Target, flavodoxin from Ramlibacter (the sequence may be one domain of it): MDSMLVVVYSETGLARGLAAQLHEEHGWPVGEIHDLRSHPEAPGLLRPILDSLLHRDAPIAYDGPEPGDFRTVILITPMRAGHVPAAMRVFLTSHCDHLRRVAIVSILKSEDAVSAVPEIAALLGHAPIHNATFTAAELAEGSAVERVRNFGDFLQPRSTAVQLPESGLSAA
Starting binder, a 72-residue minibinder: DRRELFRRYREELGDFIRERNPDYYKVGFDDDGFYFYTLNPDGRRRKIILPPSFLFDDRFLEAFLEFLRRRR

Predicted complex (target, then binder):
């Protein structure tokens, strides 16, 4: 079985919920990206960094395992106007040499919104092995549960192993 | 040029970070940014990543140069 890591950036909790479902169903560890521009008083943020927050790309915190320890990384991110959020961009740029096999889960405002998958592929220098798109509405309504399950099962099929009743006296 | 300055003084940059955050450890720098590790209150490792644009902020640079001057 391939080692799988879920890396999620979530603004409203919807992406985090999707990651949690994959974790519950497959046992895959989850790392979370936090945009420190949203938390200027966060512990551990240096004064020079705080003074710089208004001018540049997002400083981030990442809570999770190192992506390079995994064969496949699943990126879960909202997308806006065909662009990946700044926090995810910083994560991708910092780890691109270790992100050899990626699957992308895009969360869009609507079904006709422009995808940022091309931007991610350009940042990484290669195409994802798979991608899936969800709307914020279907995640919020809970109507995407089966589609999320199907996505995870496609990447790493859960065994439909036949339960062998070979020692049919299993009751103790 | 500014990247080369920070690369040359990588250890001092780590010390600069730790001057105000003594629980930080394992400071690194590469072409894609600057990072260091700290601990969450529950003991889990947290990686802080500063994108390259922070290295070009004049206020950050000025603070670092002041730090270097104090150390000689």

Every structure and every outcome described here was computed, the effect of each mutation being inferred from how a structure prediction model judged the interface; nothing was measured.

The first mutant carried R20→Q + R59→E and was compared with the starting design as its parent, the parent being always the best design so far. It was probably a better binder, and it became the new parent. Position 20, at the end of the binder's helix 1, lay lightly against the target's P48 as arginine and against L45 and P48 as glutamine. Position 59, in helix 3, only grazed the target's S52 before and after. The clearer change was at the unaltered D32, in a binder loop, whose backbone now hydrogen-bonded to the target's S94 and which also hydrogen-bonded to H98. Those bonds may have helped, but the contacts do not show which mutation mattered.

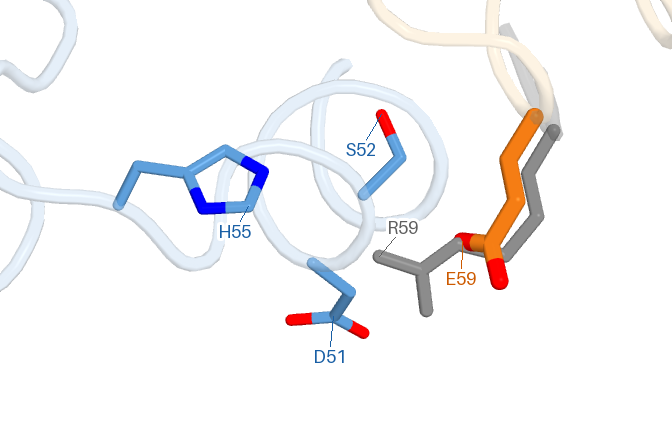
R59→E on the binder, with the old side chain in gray, the new one in orange and the target's D51, S52 and H55 in blue. The close-ups each come from a single predicted structure, whose polar contacts are dashed; the text goes by what most predictions agree on, which may be fewer bonds.

The next mutant was F60→L, in helix 3. Binding was predicted to go down against the parent, which was kept. F60 had lain against the target's I49, whereas L60 sat against L53 and R56, and the whole binder shifted its placement. The shift brought compensations: the binder's F54 reached P59, its D57 formed a salt bridge with R56, and its F67 met L46. These evidently did not suffice in the model. A plausible reason is that leucine, smaller and not aromatic, could not replace the phenylalanine's contact with I49.

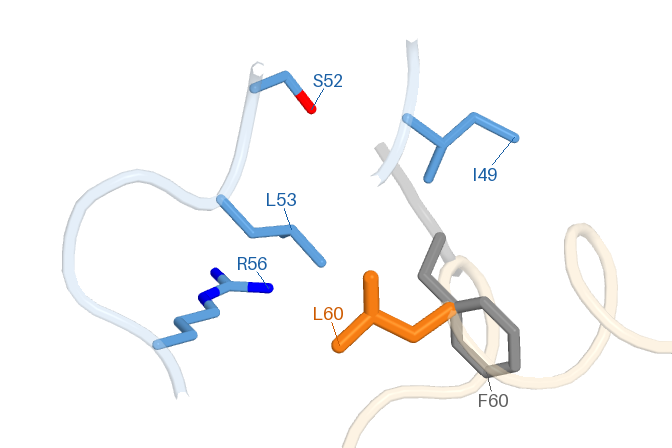
F60→L on the binder, near the target's I49, S52, L53 and R56.

With N21→Y, in the loop after helix 1, the binder was predicted to grip the target far worse, and the parent again stood. The side chain of N21 had hydrogen-bonded to the backbone of the target's L45; Y21 instead packed against P43. The binder's F16 gained a contact with L45, but D32 lost its hydrogen bonds to S94 and H98. The likely cost was in polar contacts, since the tyrosine gained a nonpolar neighbor while hydrogen bonds disappeared at two places.

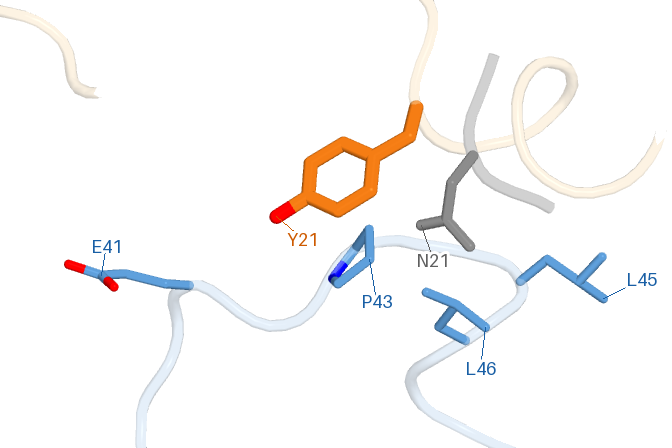
N21→Y on the binder, near the target's E41, P43, L45 and L46.

Next came A63→L, in helix 3. Measured against its parent, this mutant was predicted to be better, and it became the new parent. A63 had made no steady contact with the target, while L63 packed against L46. Elsewhere, Q20 also came to rest on L46, and the binder's S53 hydrogen-bonded to the target's D57. As this was a single mutation, the predicted gain belongs to it, and the simplest inference is that a larger nonpolar side chain covered a nonpolar target residue that alanine was too small to reach.

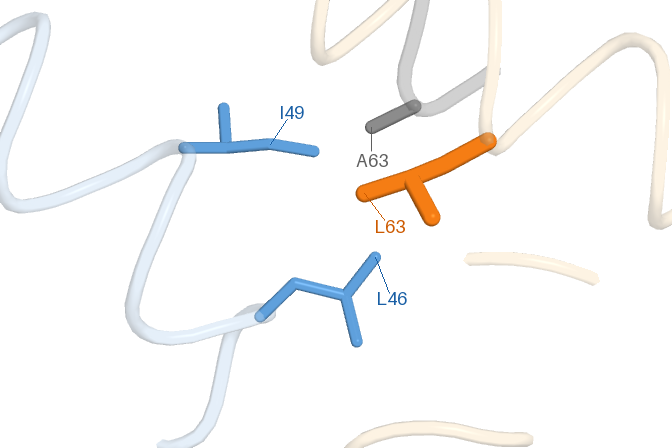
A63→L on the binder, near the target's L46 and I49.

The mutant I17→L + K47→L + D57→K was then assessed for binding to the target, and it was predicted to bind far less strongly than the parent, which was retained. Position 17, in helix 1, made no steady contact in either form. K47, in strand 3, had formed a salt bridge with the target's E66 and a hydrogen bond to H95; L47 kept only the backbone pairing with Y62. D57, in a loop, had hydrogen-bonded to S52, and K57 merely brushed L53. The binder also shifted and lost D32's backbone bond to S94. Leaving the acidic E66 without its lysine partner was probably harmful, though the three mutations were not separated.

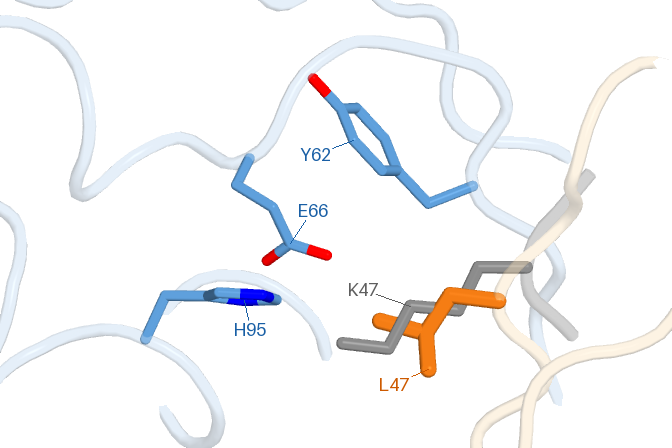
K47→L on the binder, near the target's Y62, E66 and H95.

G14→A, in the middle of helix 1, gave what was probably a much worse binder, and the parent was unchanged. Neither glycine nor alanine made a steady contact with the target. Away from the mutation, the binder's F54 gained packing against I49, and its R45 lost packing against E66. These small exchanges do not account for so large a predicted loss, and the cause remains open.

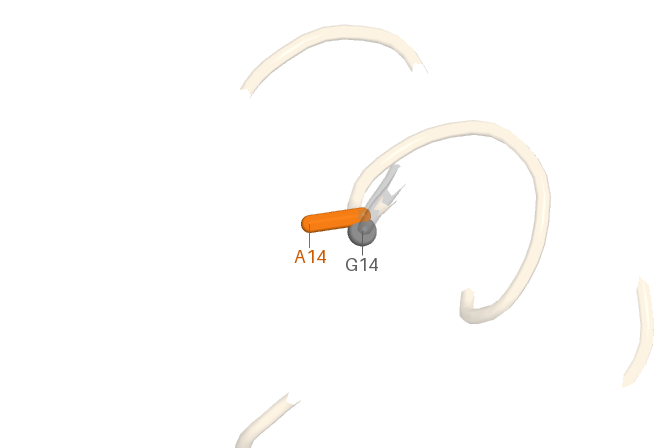
G14→A on the binder, at a position with no target residue close enough to be drawn.

For I17→M + D32→N, binding was predicted to be down against the parent, which stayed in place. M17 gained a contact with the target's L46 that isoleucine had lacked. D32 had hydrogen-bonded to S94 through its backbone and to H98, although its negative charge lay close to that of D97. N32 packed on S94 and hydrogen-bonded to D97 instead. Asparagine thus removed a clash of like charges, but the loss of the bonds to S94 and H98 may have outweighed that relief. R45 also lost its packing against E66.

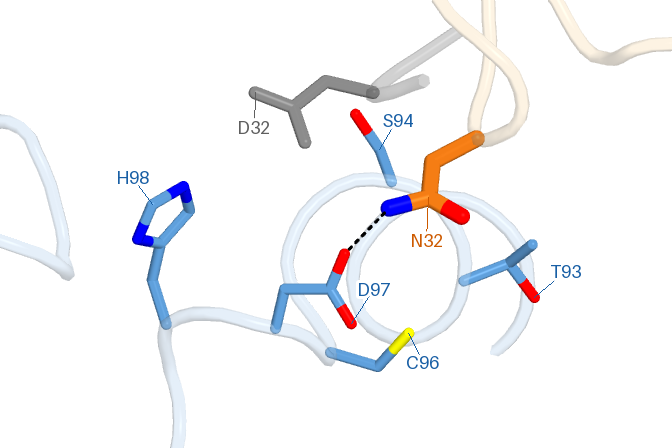
D32→N on the binder, near the target's T93, S94, C96, D97 and H98.

With N40→Q, in strand 2, the binder was predicted to grip the target worse, and the parent was kept. N40 had hydrogen-bonded to the target's D63; Q40 made no steady contact at all. Glutamine has the same amide group on a longer side chain, so the group was probably no longer in the right place. The binder's R45 also lost its packing on E66, while F54 gained a contact with I49.

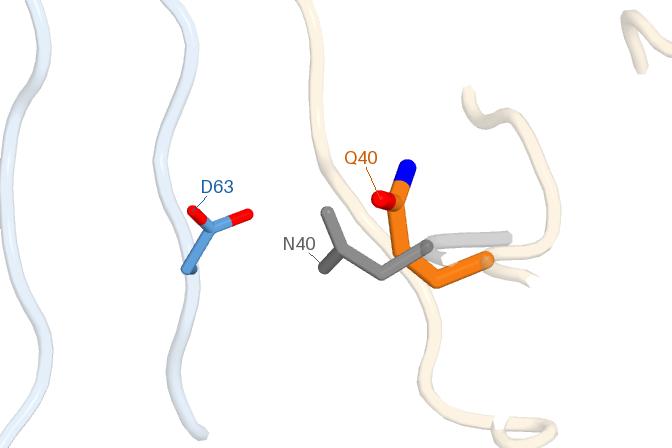
N40→Q on the binder, near the target's D63.

The mutant Q20→Y + R46→F + P51→M, set against the parent as reference, was predicted to be far worse, and it was not carried forward. No trustworthy placement on the target emerged, so only the lost contacts can be described. Q20 had packed on L46. R46, in strand 3, had packed on A61 and formed a salt bridge with D63. P51, in the loop after that strand, had rested against L53, D57, A58 and P59. Phenylalanine cannot supply the charge that paired with D63, which may have contributed, but the share of each mutation is unknown.

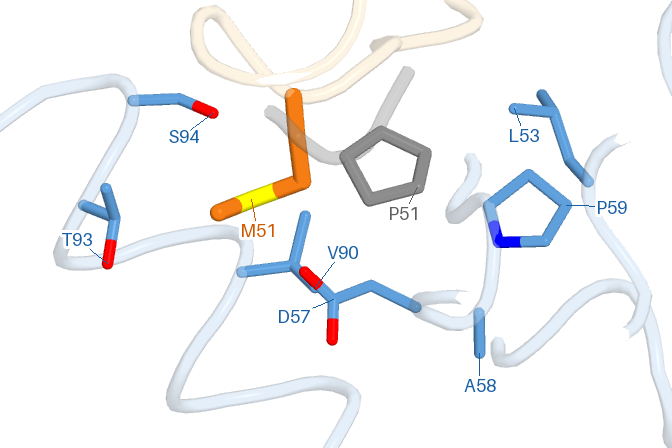
P51→M on the binder, near the target's L53, D57, A58, P59, V90, T93 and S94.

The mutant V27→G + D57→T + R72→Q was next assessed for binding, and it was predicted to bind more strongly than the parent, which it replaced. Positions 27 and 72 made no steady contact before or after. D57 gave up its hydrogen bond to the target's S52, and T57 lay lightly against I49, L53 and R56. Other residues changed too: the binder's F16 packed on L45, its Y37 on E66 and its D32 on S94, while Q20 left L46. D32 lost its backbone bond to S94 but also moved away from the like charge of D97. That relief may have helped, though the gain cannot be assigned to any one mutation.

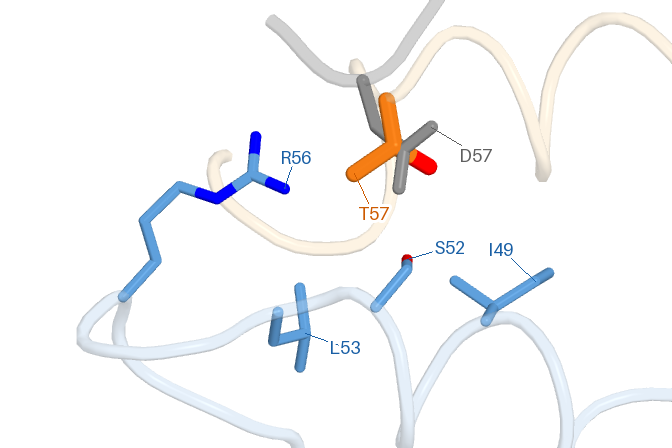
D57→T on the binder, near the target's I49, S52, L53 and R56.

Y37→K + P51→S + T57→E + F60→Y gave what was probably a much worse binder, and the parent remained. The mutant had no reliably predicted placement. In the parent, Y37, in strand 2, had hydrogen-bonded to and packed on the target's E66; P51 had covered D57, A58, P59 and V90; T57 had made only light contacts; and F60 had packed on I49. Serine, small and polar, is a poor substitute for proline against the nonpolar members of that group, which is one possible reason among four mutations.

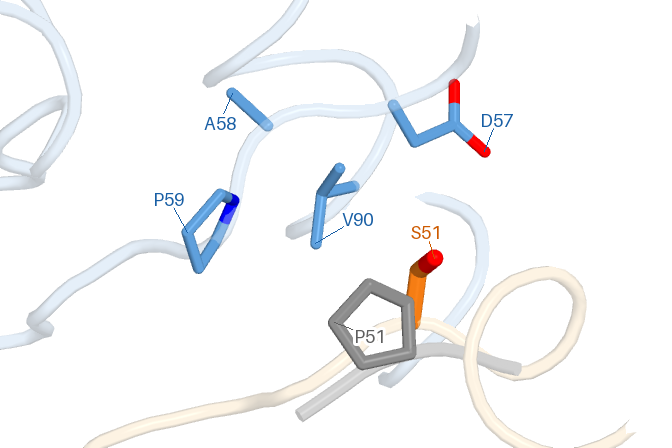
P51→S on the binder, near the target's D57, A58, P59 and V90.

With R46→H + K47→F + I49→V + S53→N on the binder, binding was predicted to be far down against the parent, which was kept. Once more the mutant could not be placed with confidence. R46 had paired with D63, and K47 with E66 and H95. I49, also in strand 3, had joined the backbone of the target's I60 and packed on I60, V90 and S94. The side chain of S53, at helix 2, had hydrogen-bonded to the backbone of D57. The loss of lysine's positive charge opposite E66 was probably part of the trouble, but no mutation was tested alone.

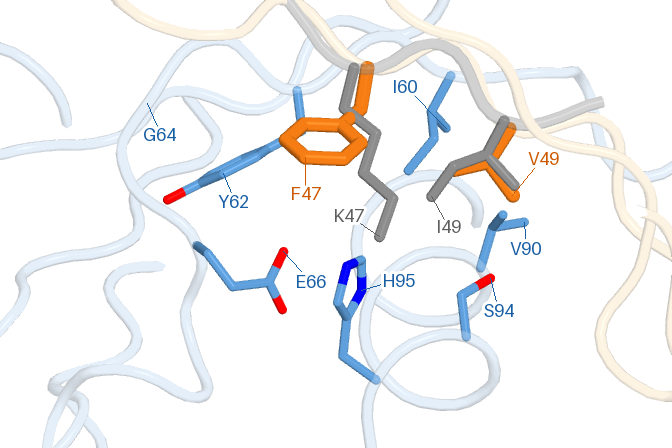
I49→V and K47→F on the binder, near the target's I60, Y62, G64, E66, V90, S94 and H95.

With F16→L + Y25→D + D32→N + I48→V, the binder was predicted to grip the target better, and this mutant became the parent. L16 lost the contact that F16 had made with L45, and position 25 touched nothing steadily in either form. V48 lay more lightly than I48 on L36 and A61, with I60 nearby. At position 32, aspartate had packed on T93 and S94; asparagine kept that packing and its side chain added a hydrogen bond to the backbone of T93. That bond is the likeliest source of the gain, because the other mutations left contacts weaker or absent. This parent, unlike the one in which D32→N had appeared before, had no backbone bond from D32 to S94 to lose.

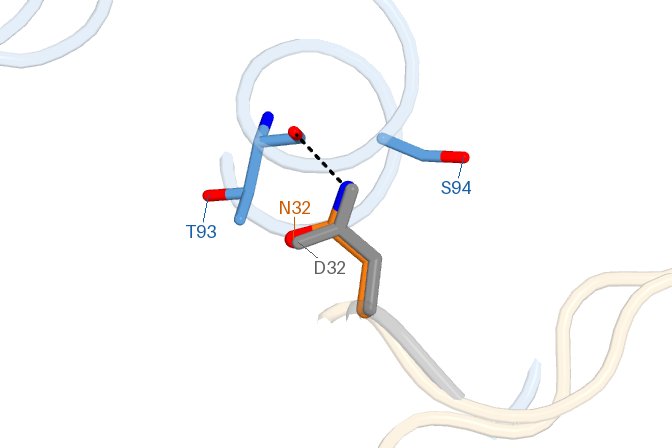
D32→N on the binder, near the target's T93 and S94.

The mutant Q20→E + V48→I + T57→E, judged against its parent, was predicted to be far worse, and it was set aside. Yet its contacts looked fuller. E20 packed on the target's L45 where Q20 had brushed G44; I48 packed on L36 and A61; and E57 packed on L53 and formed a salt bridge with R56. The one recorded loss was K47's packing on H95. The contacts therefore do not explain the prediction, and they show that added contacts need not mean a better predicted binder.

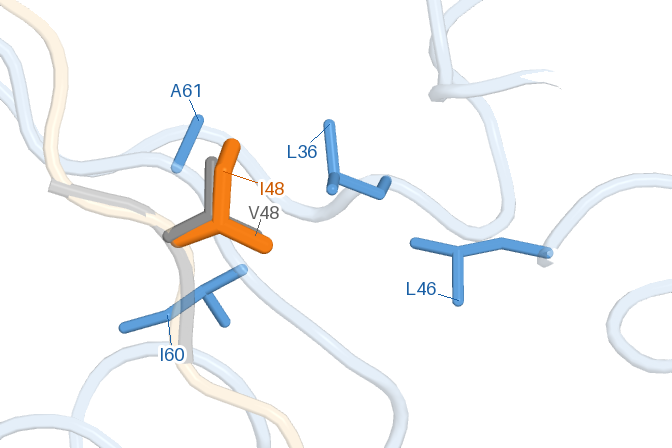
V48→I on the binder, near the target's L36, L46, I60 and A61.

N21→Y was then made in the current parent and assessed for binding on its own; it was predicted to bind about as strongly as the parent, which was retained. N21 had packed on the target's G44, and Y21 packed on P43. One contact was exchanged for another. In this parent N21 no longer held a hydrogen bond to L45, which may be why the mutation now cost little.

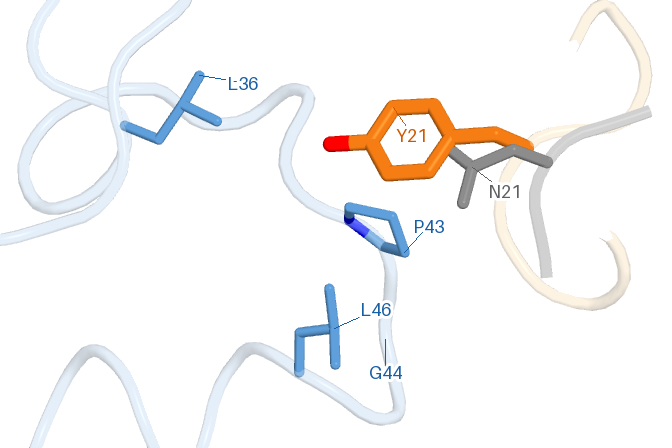
N21→Y on the binder, near the target's L36, P43, G44 and L46.

F6→Y + I17→M + R18→K + N21→Y, made from the same parent, was probably a better binder, and it became the new parent. Positions 6 and 18, in helix 1, made no steady contact in either form. M17 came lightly against the target's L46, and Y21 again packed on P43. Around them, Q20 also packed on P43, N40 hydrogen-bonded to D63, and the binder's P41 packed on E41. Since N21→Y alone had been predicted neutral in this parent, the gain probably needed the other mutations or the combination, and the contacts do not say which.

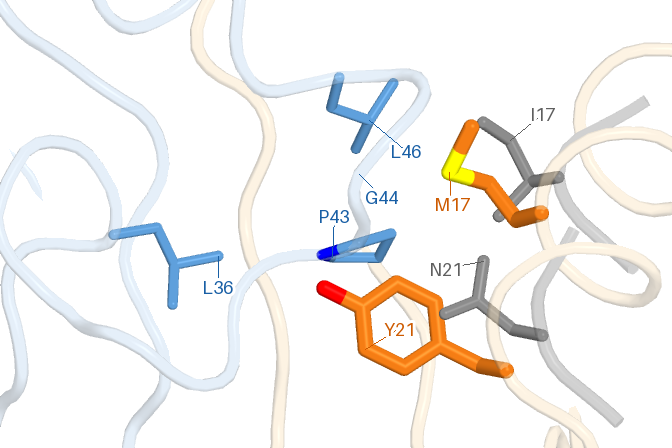
N21→Y and I17→M on the binder, near the target's L36, P43, G44 and L46.

For Y21→K + N40→H + F54→V + E59→I, binding was predicted to be far down against the parent, which was kept. K21 lost the contact with P43, and H40 only grazed D63, which N40 had both packed on and hydrogen-bonded to. F54, in helix 2, had covered the target's I49, L50 and P59; V54 reached only L53. Position 59 packed on I49 in both forms. Q20 and N32 also lost contacts, while E12 gained one with P43. Valine's smaller side chain probably left nonpolar surface uncovered, but the loss was shared among several sites.

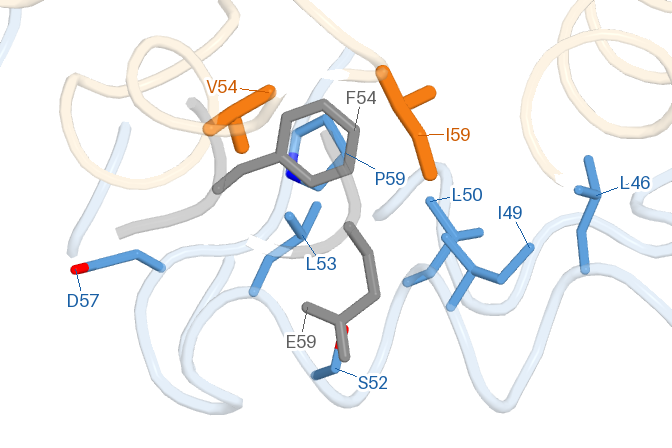
F54→V and E59→I on the binder, near the target's L46, I49, L50, S52, L53, D57 and P59.

With N40→S + E59→D, the binder was predicted to grip the target worse, and the parent stood. S40 made no steady contact with the target, so the hydrogen bond and packing at D63 were lost. D59 still packed on I49, as E59 had. The binder's F60 gained L46, while S53 lost its packing on D57. Serine was probably too short to replace asparagine at D63, though E59→D was present as well.

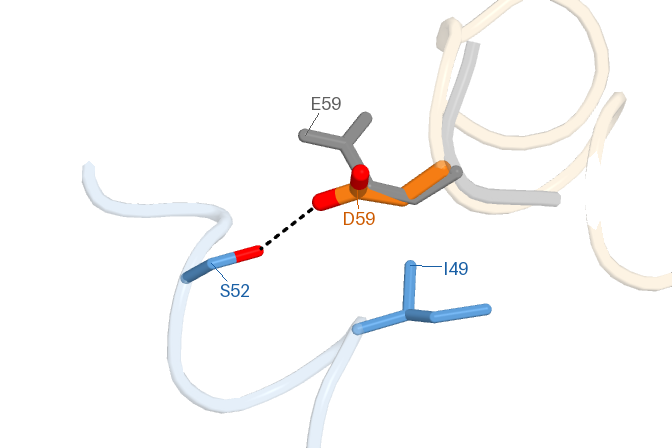
E59→D on the binder, near the target's I49 and S52.

The best design overall was the mutant that introduced F6→Y + I17→M + R18→K + N21→Y. It was predicted to be a far better binder than the starting design, with a confidently modelled interface.

Final binder: DRRELYRRYREELGDLMKEQYPDYDKGGFDDNGFYFYTLNPDGRRRKVILPPSFLFTDEFLELFLEFLRRRQ

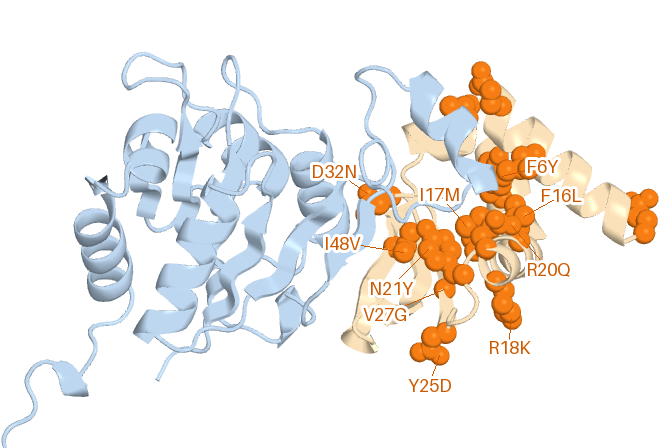
The whole final complex, with the target in pale blue, the binder in pale orange and the side chains that differ from the starting design as orange spheres.

What this target wants, so far as the predictions go, is first a set of positive charges facing its acidic residues. In the final design R45 paired with E66, R46 with E41 and D63, and K47 with E66, while K47 also bonded to H95. Uncharged replacements at 47, and phenylalanine or histidine at 46, appeared only in mutants predicted to be far worse, always with other mutations. The predictions therefore favor keeping these charges without proving each one essential.

Beside them, position 40 favors asparagine, which bonded to D63. Glutamine was predicted worse on its own, and serine and histidine did no better in company. Position 32 also favors asparagine in the final setting, where it bonded to the backbone of T93, but the same mutation accompanied a loss in an earlier parent.

The nonpolar part of the site, around L45, L46, I49 and P59, favors well-filled side chains: leucine at 63 and phenylalanine at 60, each supported by a single mutation, and probably phenylalanine at 54. Isoleucine at 49 and proline at 51 are best kept, though their replacements were tested only in groups. Tyrosine at 21 suits P43 only when no useful hydrogen bond is given up for it.

Glycine at 14 is also best left alone, for reasons the contacts do not reveal. At 57, threonine was accepted, whereas lysine and glutamate came only with predicted losses. Above all, the predictions advise against removing charge opposite E66 and D63, shrinking the side chains over I49, or judging a mutation merely by the number of contacts it adds.